# Mutating a nanobody against a halobacterial helix-turn-helix regulator

The target is a helix-turn-helix transcriptional regulator from Halobacteria.

Target sequence: MNDLTGFQRDLLFVCAGHDHPSGQDIKAHIEEYLGGEVNNGRLYPNLDILVEAGLVEKGTLDQRTNYYELTEEGRRAIRQRWAWERRQHSRASDARSDNTVGSSAD

Starting nanobody, numbered sequentially along the chain: QVQLVESGGGLVQAGGSLRLSCAASGSTSGIDTVGWYRQAPGKERELVAAIVLSNDYTYYADSVKGRFTISRDNAKNTVYLQMNSLKPEDTAVYYCAANEEDEVSPYWGQGTQVTVSS

Predicted complex (target, then binder):
């Protein structure tokens, strides 16, 4: 996860959110998230990087269409990222609560 | 702002070779992917090859695999497309495009004409 670019990370989460998405399915979903058109020269090489990293597996839906799905390693990477994000959010909430409680101690 | 300038196009006989250059200038540190595209008259622009700058991963369209090679020179902020065993079907205007991490829309060059005679 830490060695991924932001775009690669976003693609990984798109793969996690859908059942056997094709490259064009992923394109549509990432375009919706980013709010603009994503060209194939950005999309497919970065998906292949996720496959080579062992985070995504590329399979075949039919003779013309591939799908992409998370591996167990990819699922673990997403769980670790969610855990880290949850900790950061909790620290922000705890800081606001601590301001209320901490002032009474001094 | 990124500016891209292609060069190296021209007229070549079938079976010949050309090397295209895509020189980037401006605020280039955020570029994550560079691709070569081509557009023949009456056809849609199509991806030819791409390179991901984080690890130099290369990607090729099936029609050019084994004949074309994409590479880069970090010191010159330049991406190259080596085109070997050229065919009349490779005749097109070739464009480079650069994608930044924080921008959805790519930057495009002006294009360079490649003409392969039979």
């Amino acid at each position: 996860m830490n060695d991924l670019t932001g775009f690669q990370r976003d693609l990984l989460f798109v793969c996690a959110g859908h059942d056997h998405p094709s490259g064009q399915d992923i394109k549509a979903h990432i375009e919706e998230y980013l709010g603009g058109e994503v060209n194939n020269g950005r999309l497919y090489p970065n998906l292949d990087i996720l496959v080579e990293a062992g985070l995504v597996e590329k399979g075949t839906l039919d003779q013309r269409t591939n799908y992409y799905e998370l591996t167990e390693e990819g699922r673990r990477a997403i769980r670790q990222r969610w855990a880290w994000e949850r900790r950061q959010h909790s620290r922000a909430s705890d800081a606001r609560s601590d301001n209320t409680v901490g002032s009474s101690a001094d | 702002q990124v500016q891209l300038v292609e060069s190296g196009g021209g007229l070549v006989q079938a079976g010949g070779s050309l090397r295209l250059s895509c020189a980037a200038s401006g605020s280039t540190s955020g570029i994550d992917t560079v691709g070569w595209y081509r557009q023949a008259p009456g056809k849609e622009r199509e991806l030819v090859a791409a390179i991901v700058l984080s690890n130099d991963y290369t990607y090729y369209a099936d029609s050019v695999k084994g004949r074309f090679t994409i590479s880069r020179d970090n010191a010159k902020n330049t991406v190259y497309l080596q085109m070997n065993s050229l065919k009349p079907e490779d005749t097109a205007v070739y464009y480079c495009a650069a994608n930044e991490e924080d921008e959805v829309s790519p930057y495009w060059g002006q294009g360079t004409q490649v003409t392969v005679s039979s």

Every structure and outcome here is a computed prediction, and binding has not been measured.

## D32L

D32L, in CDR1, is predicted to diminish binding sharply. The binder's Asp32 forms a salt bridge with the target's Arg42. Leucine has a similar shape but no charge or polar tip to offer, and the model can no longer place the nanobody reliably.

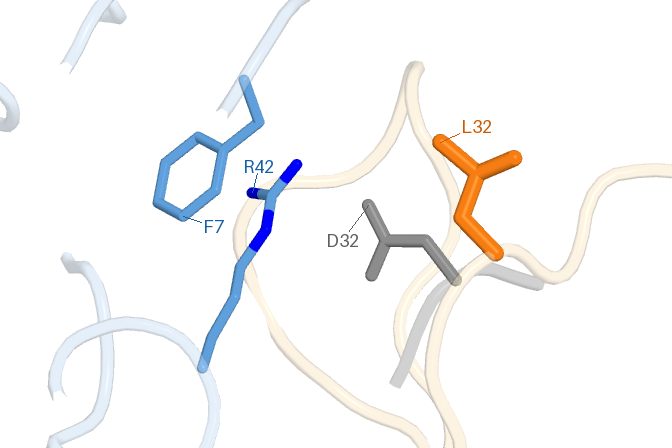
D32L beside target Phe7 and Arg42, with the old side chain gray, the new one orange and target residues blue. Dashes in these pictures mark polar contacts in a single prediction; the discussion ignores those that don't recur across predictions.

## Y59D

With Y59D, in CDR2, the nanobody is expected to be a much weaker binder. Its Tyr59 lies against Tyr44, Pro45 and Asp48 on a target helix, whereas the variant finds no convincing docking position. Aspartate removes the ring and probably brings a repelling charge near Asp48.

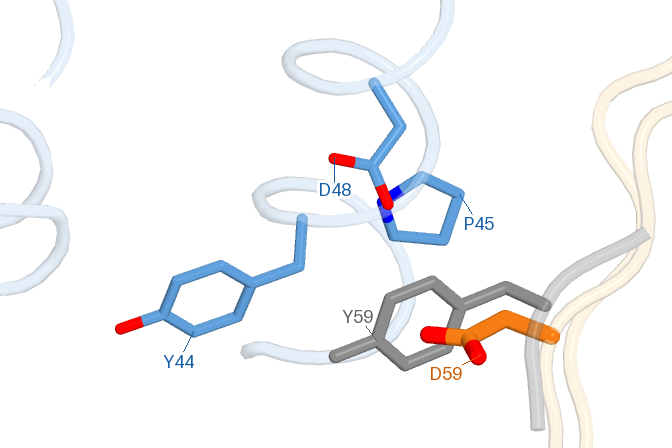
Y59D with target Tyr44, Pro45 and Asp48.

## D32F

D32F ranks far below the starting sequence, which is still the working design. Phenylalanine cannot form the salt bridge to target Arg42, and the modelled complex again becomes uncertain. Either the lost charge or the added hydrophobic bulk could be responsible.

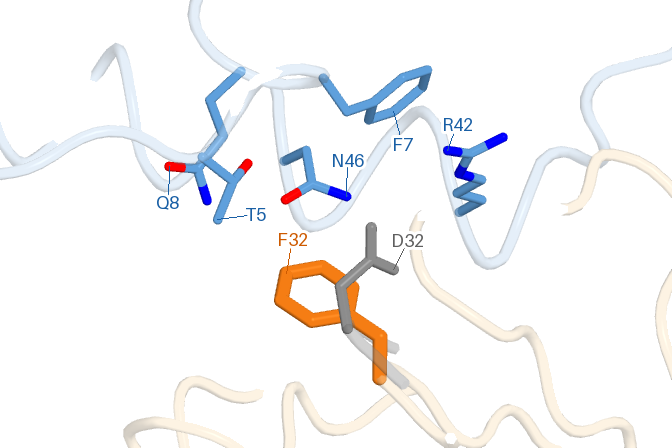
D32F among target Thr5, Phe7, Gln8, Arg42 and Asn46.

## Y59T

Y59T is expected to hurt. Threonine still reaches target Pro45 but loses Tyr44 and Asp48, and the binder's Glu101 gives up a hydrogen bond to the target's Phe7 backbone. Since even a neutral replacement is costly, the broad tyrosine ring seems valuable in itself.

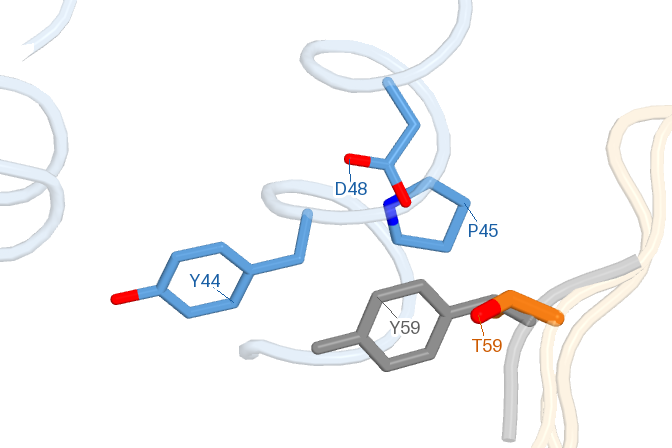
Y59T against target Tyr44, Pro45 and Asp48.

## E100Y

E100Y, in CDR3, is predicted to boost binding and becomes the working design. Either residue hydrogen bonds to target Arg42 through its own backbone, and the new ring gains no contact. Elsewhere, binder Pro106 settles against target Asn39, while binder Glu101 loses its bonds to the backbone of target Gly6 and Phe7. The loop may be shifting, but the contacts do not clearly explain the gain.

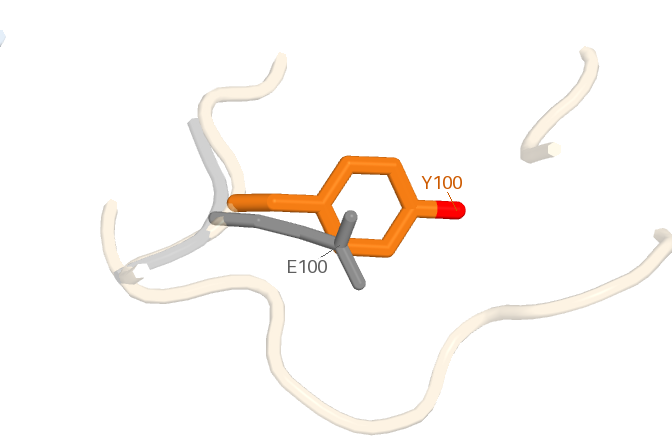
E100Y, with no target residue near enough to be drawn.

## N55Q+N99D+E103R

The N55Q+N99D+E103R variant is expected to be a stronger binder, and all three mutations join the working design. In CDR2, Asn55 only grazes target Ile49, whereas the longer Gln55 rests against it and hydrogen bonds to target Gln8.

In CDR3, Asp99 keeps the asparagine's hydrogen bond to target Asn39 and its contact with Arg42, while adding packing against Asn39 and a bond to that residue's backbone. A negative charge plausibly suits a site beside arginine. Binder Arg103, meanwhile, loses the backbone bond that Glu103 makes to Arg42 and has no lasting partner. The gain cannot be assigned to any one mutation.

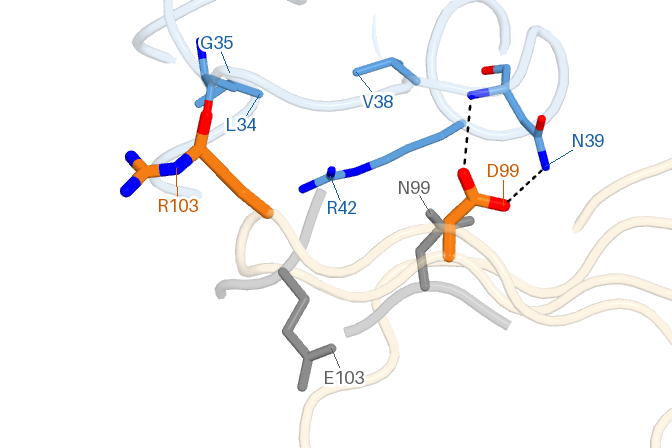
N99D and E103R with target Leu34, Gly35, Val38, Asn39 and Arg42.

## Y57R

Y57R makes the nanobody far less likely to bind, by the model. Tyr57, in CDR2, spreads over target Pro45, Asp48, Ile49 and Glu52 and hydrogen bonds to Asp48. Arginine retains the Ile49 contact and forms a salt bridge with Glu52, as nearby packing rearranges around target Gly41 and Pro45. The charge pair apparently cannot replace a ring lying along the helix.

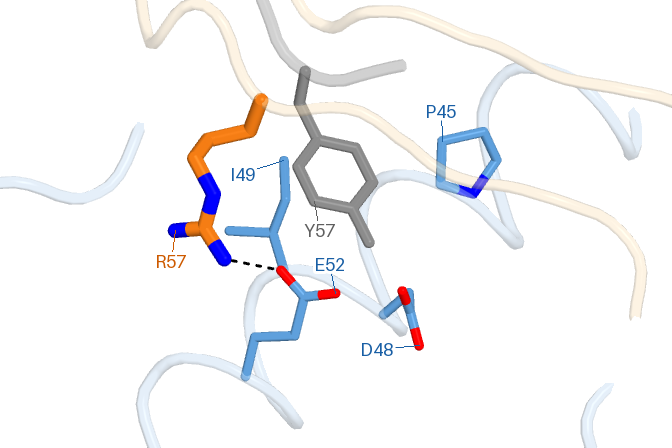
Y57R with target Pro45, Asp48, Ile49 and Glu52.

## Q55S

Q55S leaves predicted binding about the same, so the working design keeps Gln55. The short serine loses the hydrogen bond to target Gln8 and only brushes Ile49. Those contacts therefore seem to contribute little, which suggests that the earlier triple mutation owes more to its CDR3 changes.

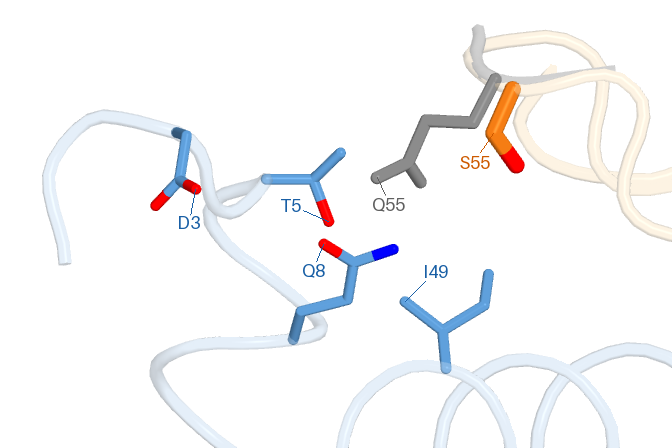
Q55S near target Asp3, Thr5, Gln8 and Ile49.

## D32N

D32N ranks about level with the working design and is not kept. Asparagine gives up the salt bridge and packing with target Arg42 and just skims Thr5. Binder Glu101 picks up hydrogen bonds to target Thr5 and the Gly6 backbone, while binder Asp99 loses part of its hold on Asn39. The salt bridge is thus dispensable in this background, hinting that leucine and phenylalanine suffer from their hydrophobic character.

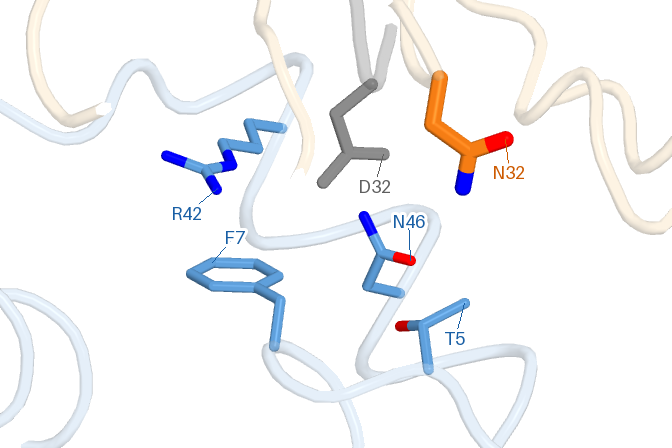
D32N among target Thr5, Phe7, Arg42 and Asn46.

## D99T

D99T is predicted to diminish binding. Threonine stays against target Arg42 but loses the hydrogen bonds and packing with Asn39, and the binder's neighbouring Tyr100 loses its backbone bond to Arg42. Branching close to the backbone, threonine probably cannot put an oxygen where aspartate does.

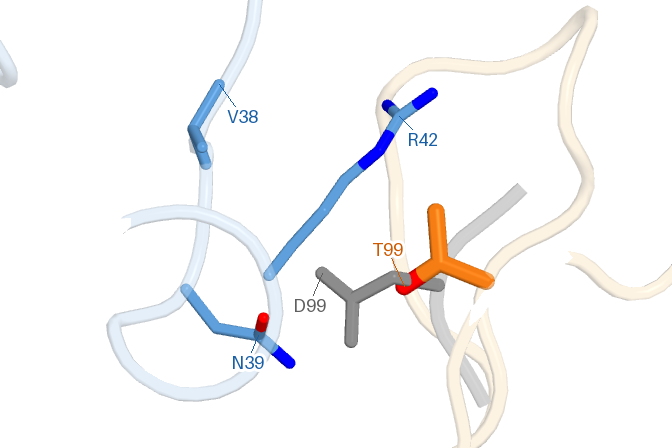
D99T beside target Val38, Asn39 and Arg42.

## T33Q+V52L+D102Y

Together, T33Q+V52L+D102Y are expected to make little difference, and the working design stands. In CDR1, Gln33 trades threonine's contact with target Arg42 for hydrogen bonds to Asn46 and the Gly41 backbone. In CDR2, Leu52 adds target Asn46 to valine's contacts with Pro45 and Ile49. CDR3 position 102 has no stable partner either way. Losses elsewhere, including the bond from framework Tyr37 to the target's Gly41 backbone, may offset the additions.

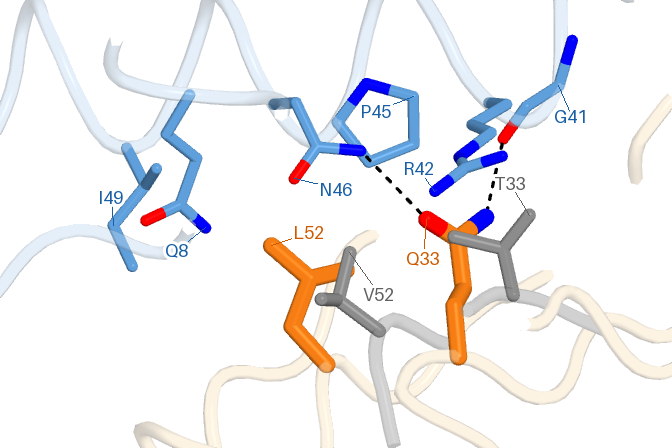
V52L and T33Q with target Gly41, Arg42, Pro45, Asn46 and Ile49.

## R103T

Predicted binding is essentially unchanged by R103T, which is not carried forward. The binder's Arg103 has no persistent contact, and threonine only grazes target Arg42. This CDR3 position appears to need neither length nor positive charge.

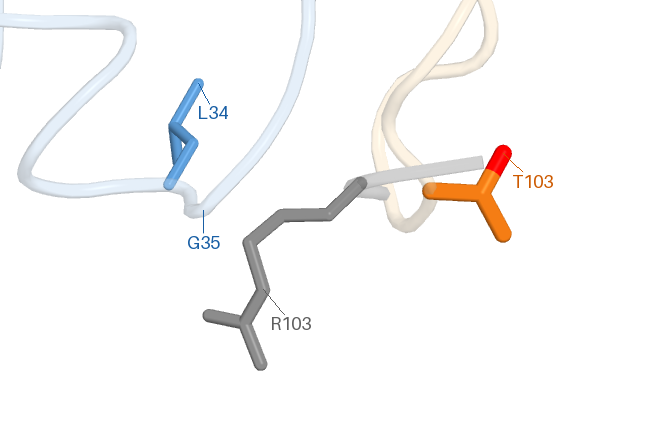
R103T near target Leu34 and Gly35.

## Y57I

Y57I is expected to hurt badly. Isoleucine holds on to target Ile49 alone, losing Pro45, Glu52 and both the packing and the hydrogen bond with Asp48. Taken with Y57R, this suggests that the helix favors tyrosine's flat surface and polar tip over charge or hydrophobicity alone.

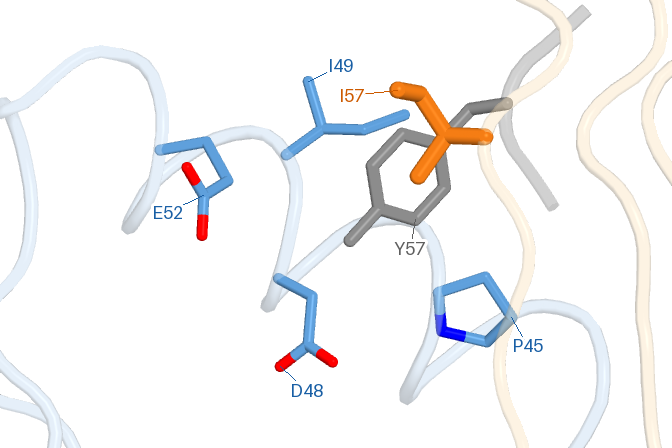
Y57I against target Pro45, Asp48, Ile49 and Glu52.

## D32F+R103M+P106Y

The combination D32F+R103M+P106Y ranks lower than the working design. Binder Phe32 exchanges the salt bridge to target Arg42 for packing against Thr5, Phe7 and Asn46. In CDR3, Met103 gains a backbone bond to Arg42. Where Pro106 meets target Glu37 and Asn39, Tyr106 covers Val38, Asn39 and Arg42 and bonds to the Asn39 backbone.

Binder Asp99 gains a salt bridge to Arg42 but loses a bond to Asn39, and the binder's Thr33 and Val52 lose some packing. Phe32 is a reasonable suspect, given its effect alone, though this variant does not isolate it.

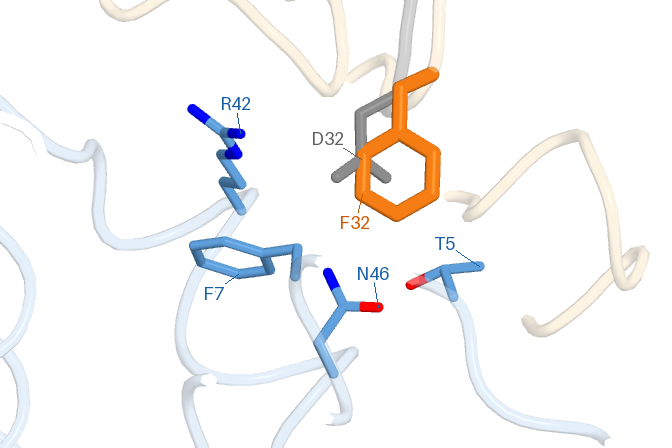
D32F with target Thr5, Phe7, Arg42 and Asn46.

## D99Y

By the model, the D99Y variant is much less likely to bind. The binder's Asp99 fits closely against target Asn39 and Arg42, and with tyrosine there no trustworthy complex emerges. The ring is probably too large for this polar site.

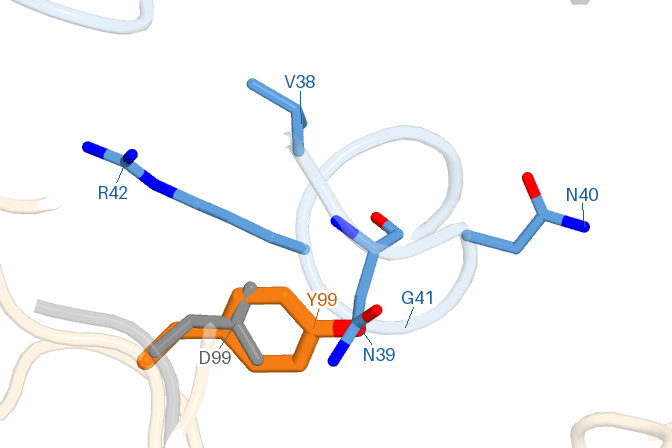
D99Y laid onto the earlier design's pose, with target Val38, Asn39, Asn40, Gly41 and Arg42.

## S105P

S105P is expected to help and enters the working design. Ser105, in CDR3, makes no consistent contact, and proline only brushes target Glu37, so direct contacts hardly explain the result. Proline restricts the backbone and, next to the binder's Pro106, may steady the loop in a useful shape.

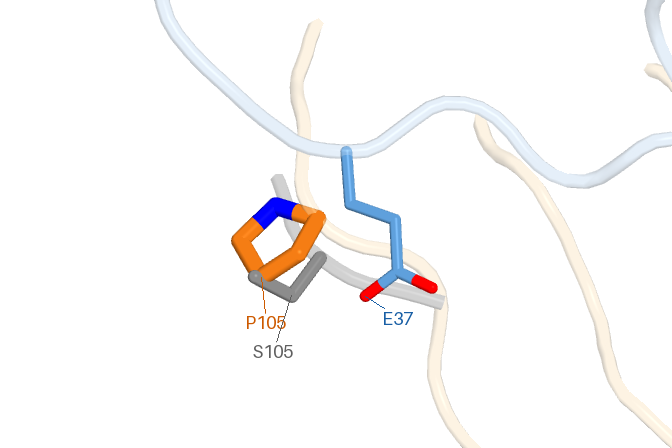
S105P beside target Glu37.

## T33F+Y100F+P105R

With T33F+Y100F+P105R, the nanobody is expected to be a far weaker binder. Its Thr33 touches target Arg42, while the larger Phe33 also covers Gly41 and Pro45. Binder Phe100 keeps the backbone bond to Arg42, and Arg105, like proline, only skims target Glu37.

The binder loses Asp32's salt bridge, Tyr37's bond to the Gly41 backbone and Leu47's contact with target Asn40, despite some new contacts elsewhere. Crowding at position 33 or a loop loosened by losing proline could be to blame, but the effects cannot be separated.

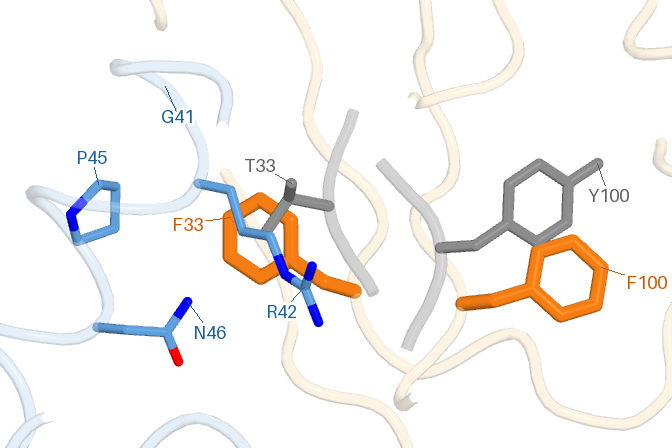
T33F and Y100F with target Gly41, Arg42, Pro45 and Asn46.

## S54R

S54R, in CDR2, ranks alongside the working design and is left out. Serine scarcely reaches target Thr5, whereas arginine lies against it, and binder Val104 gains contact with target Glu37. The new charge finds no partner, and the extra packing seems to count for little.

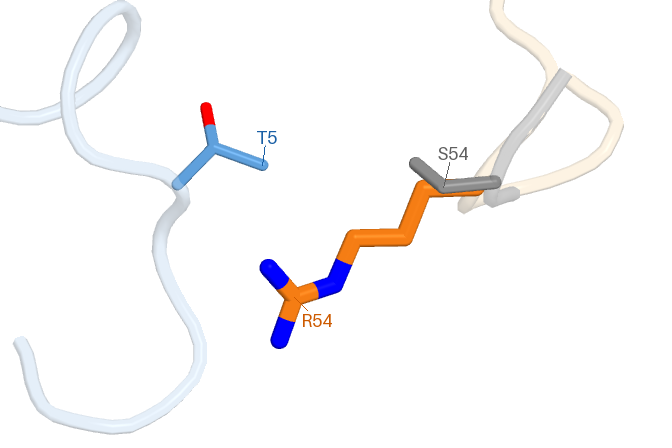
S54R beside target Thr5.

## The final design and what the target favors

The best design carries N55Q+N99D+E100Y+E103R+S105P. It ranks far higher than the start, and its interface is modelled with confidence.

Final sequence: QVQLVESGGGLVQAGGSLRLSCAASGSTSGIDTVGWYRQAPGKERELVAAIVLSQDYTYYADSVKGRFTISRDNAKNTVYLQMNSLKPEDTAVYYCAADYEDRVPPYWGQGTQVTVSS

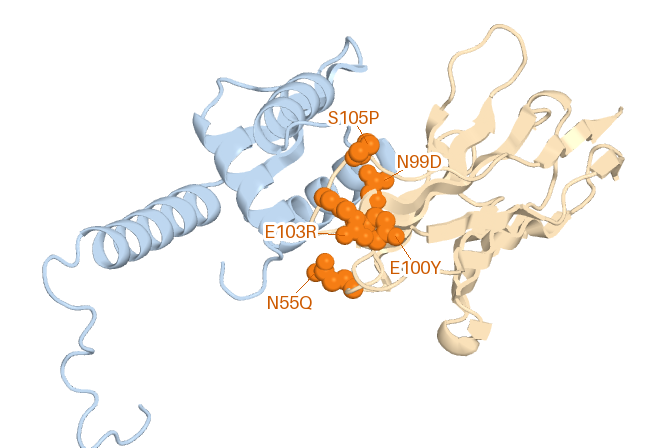
The final complex, with the target pale blue, the binder pale orange and side chains that differ from the start as orange spheres.

The predictions favor tyrosines at binder positions 57 and 59, covering the target helix from Tyr44 to Glu52. Every charged or smaller replacement tried there ranks lower. Around target Asn39 and Arg42, they favor compact polar side chains: aspartate at binder position 99, and aspartate or, in the improved background, asparagine at 32. Framework Tyr37, Leu47 and Trp108 meet the target from Asn39 to Gly41, although their importance is untested.

In CDR3, Tyr100 and Pro105 are each predicted to help with little side-chain contact, perhaps by shaping the loop. Binder positions 54, 55 and 103 tolerate the alternatives tried. The predictions argue against hydrophobic residues at 32, threonine or a large ring at 99 and, less certainly, phenylalanine at 33. They give little reason to add contacts at the expense of the CDR2 tyrosines or the polar fit around the target's Asn39 and Arg42.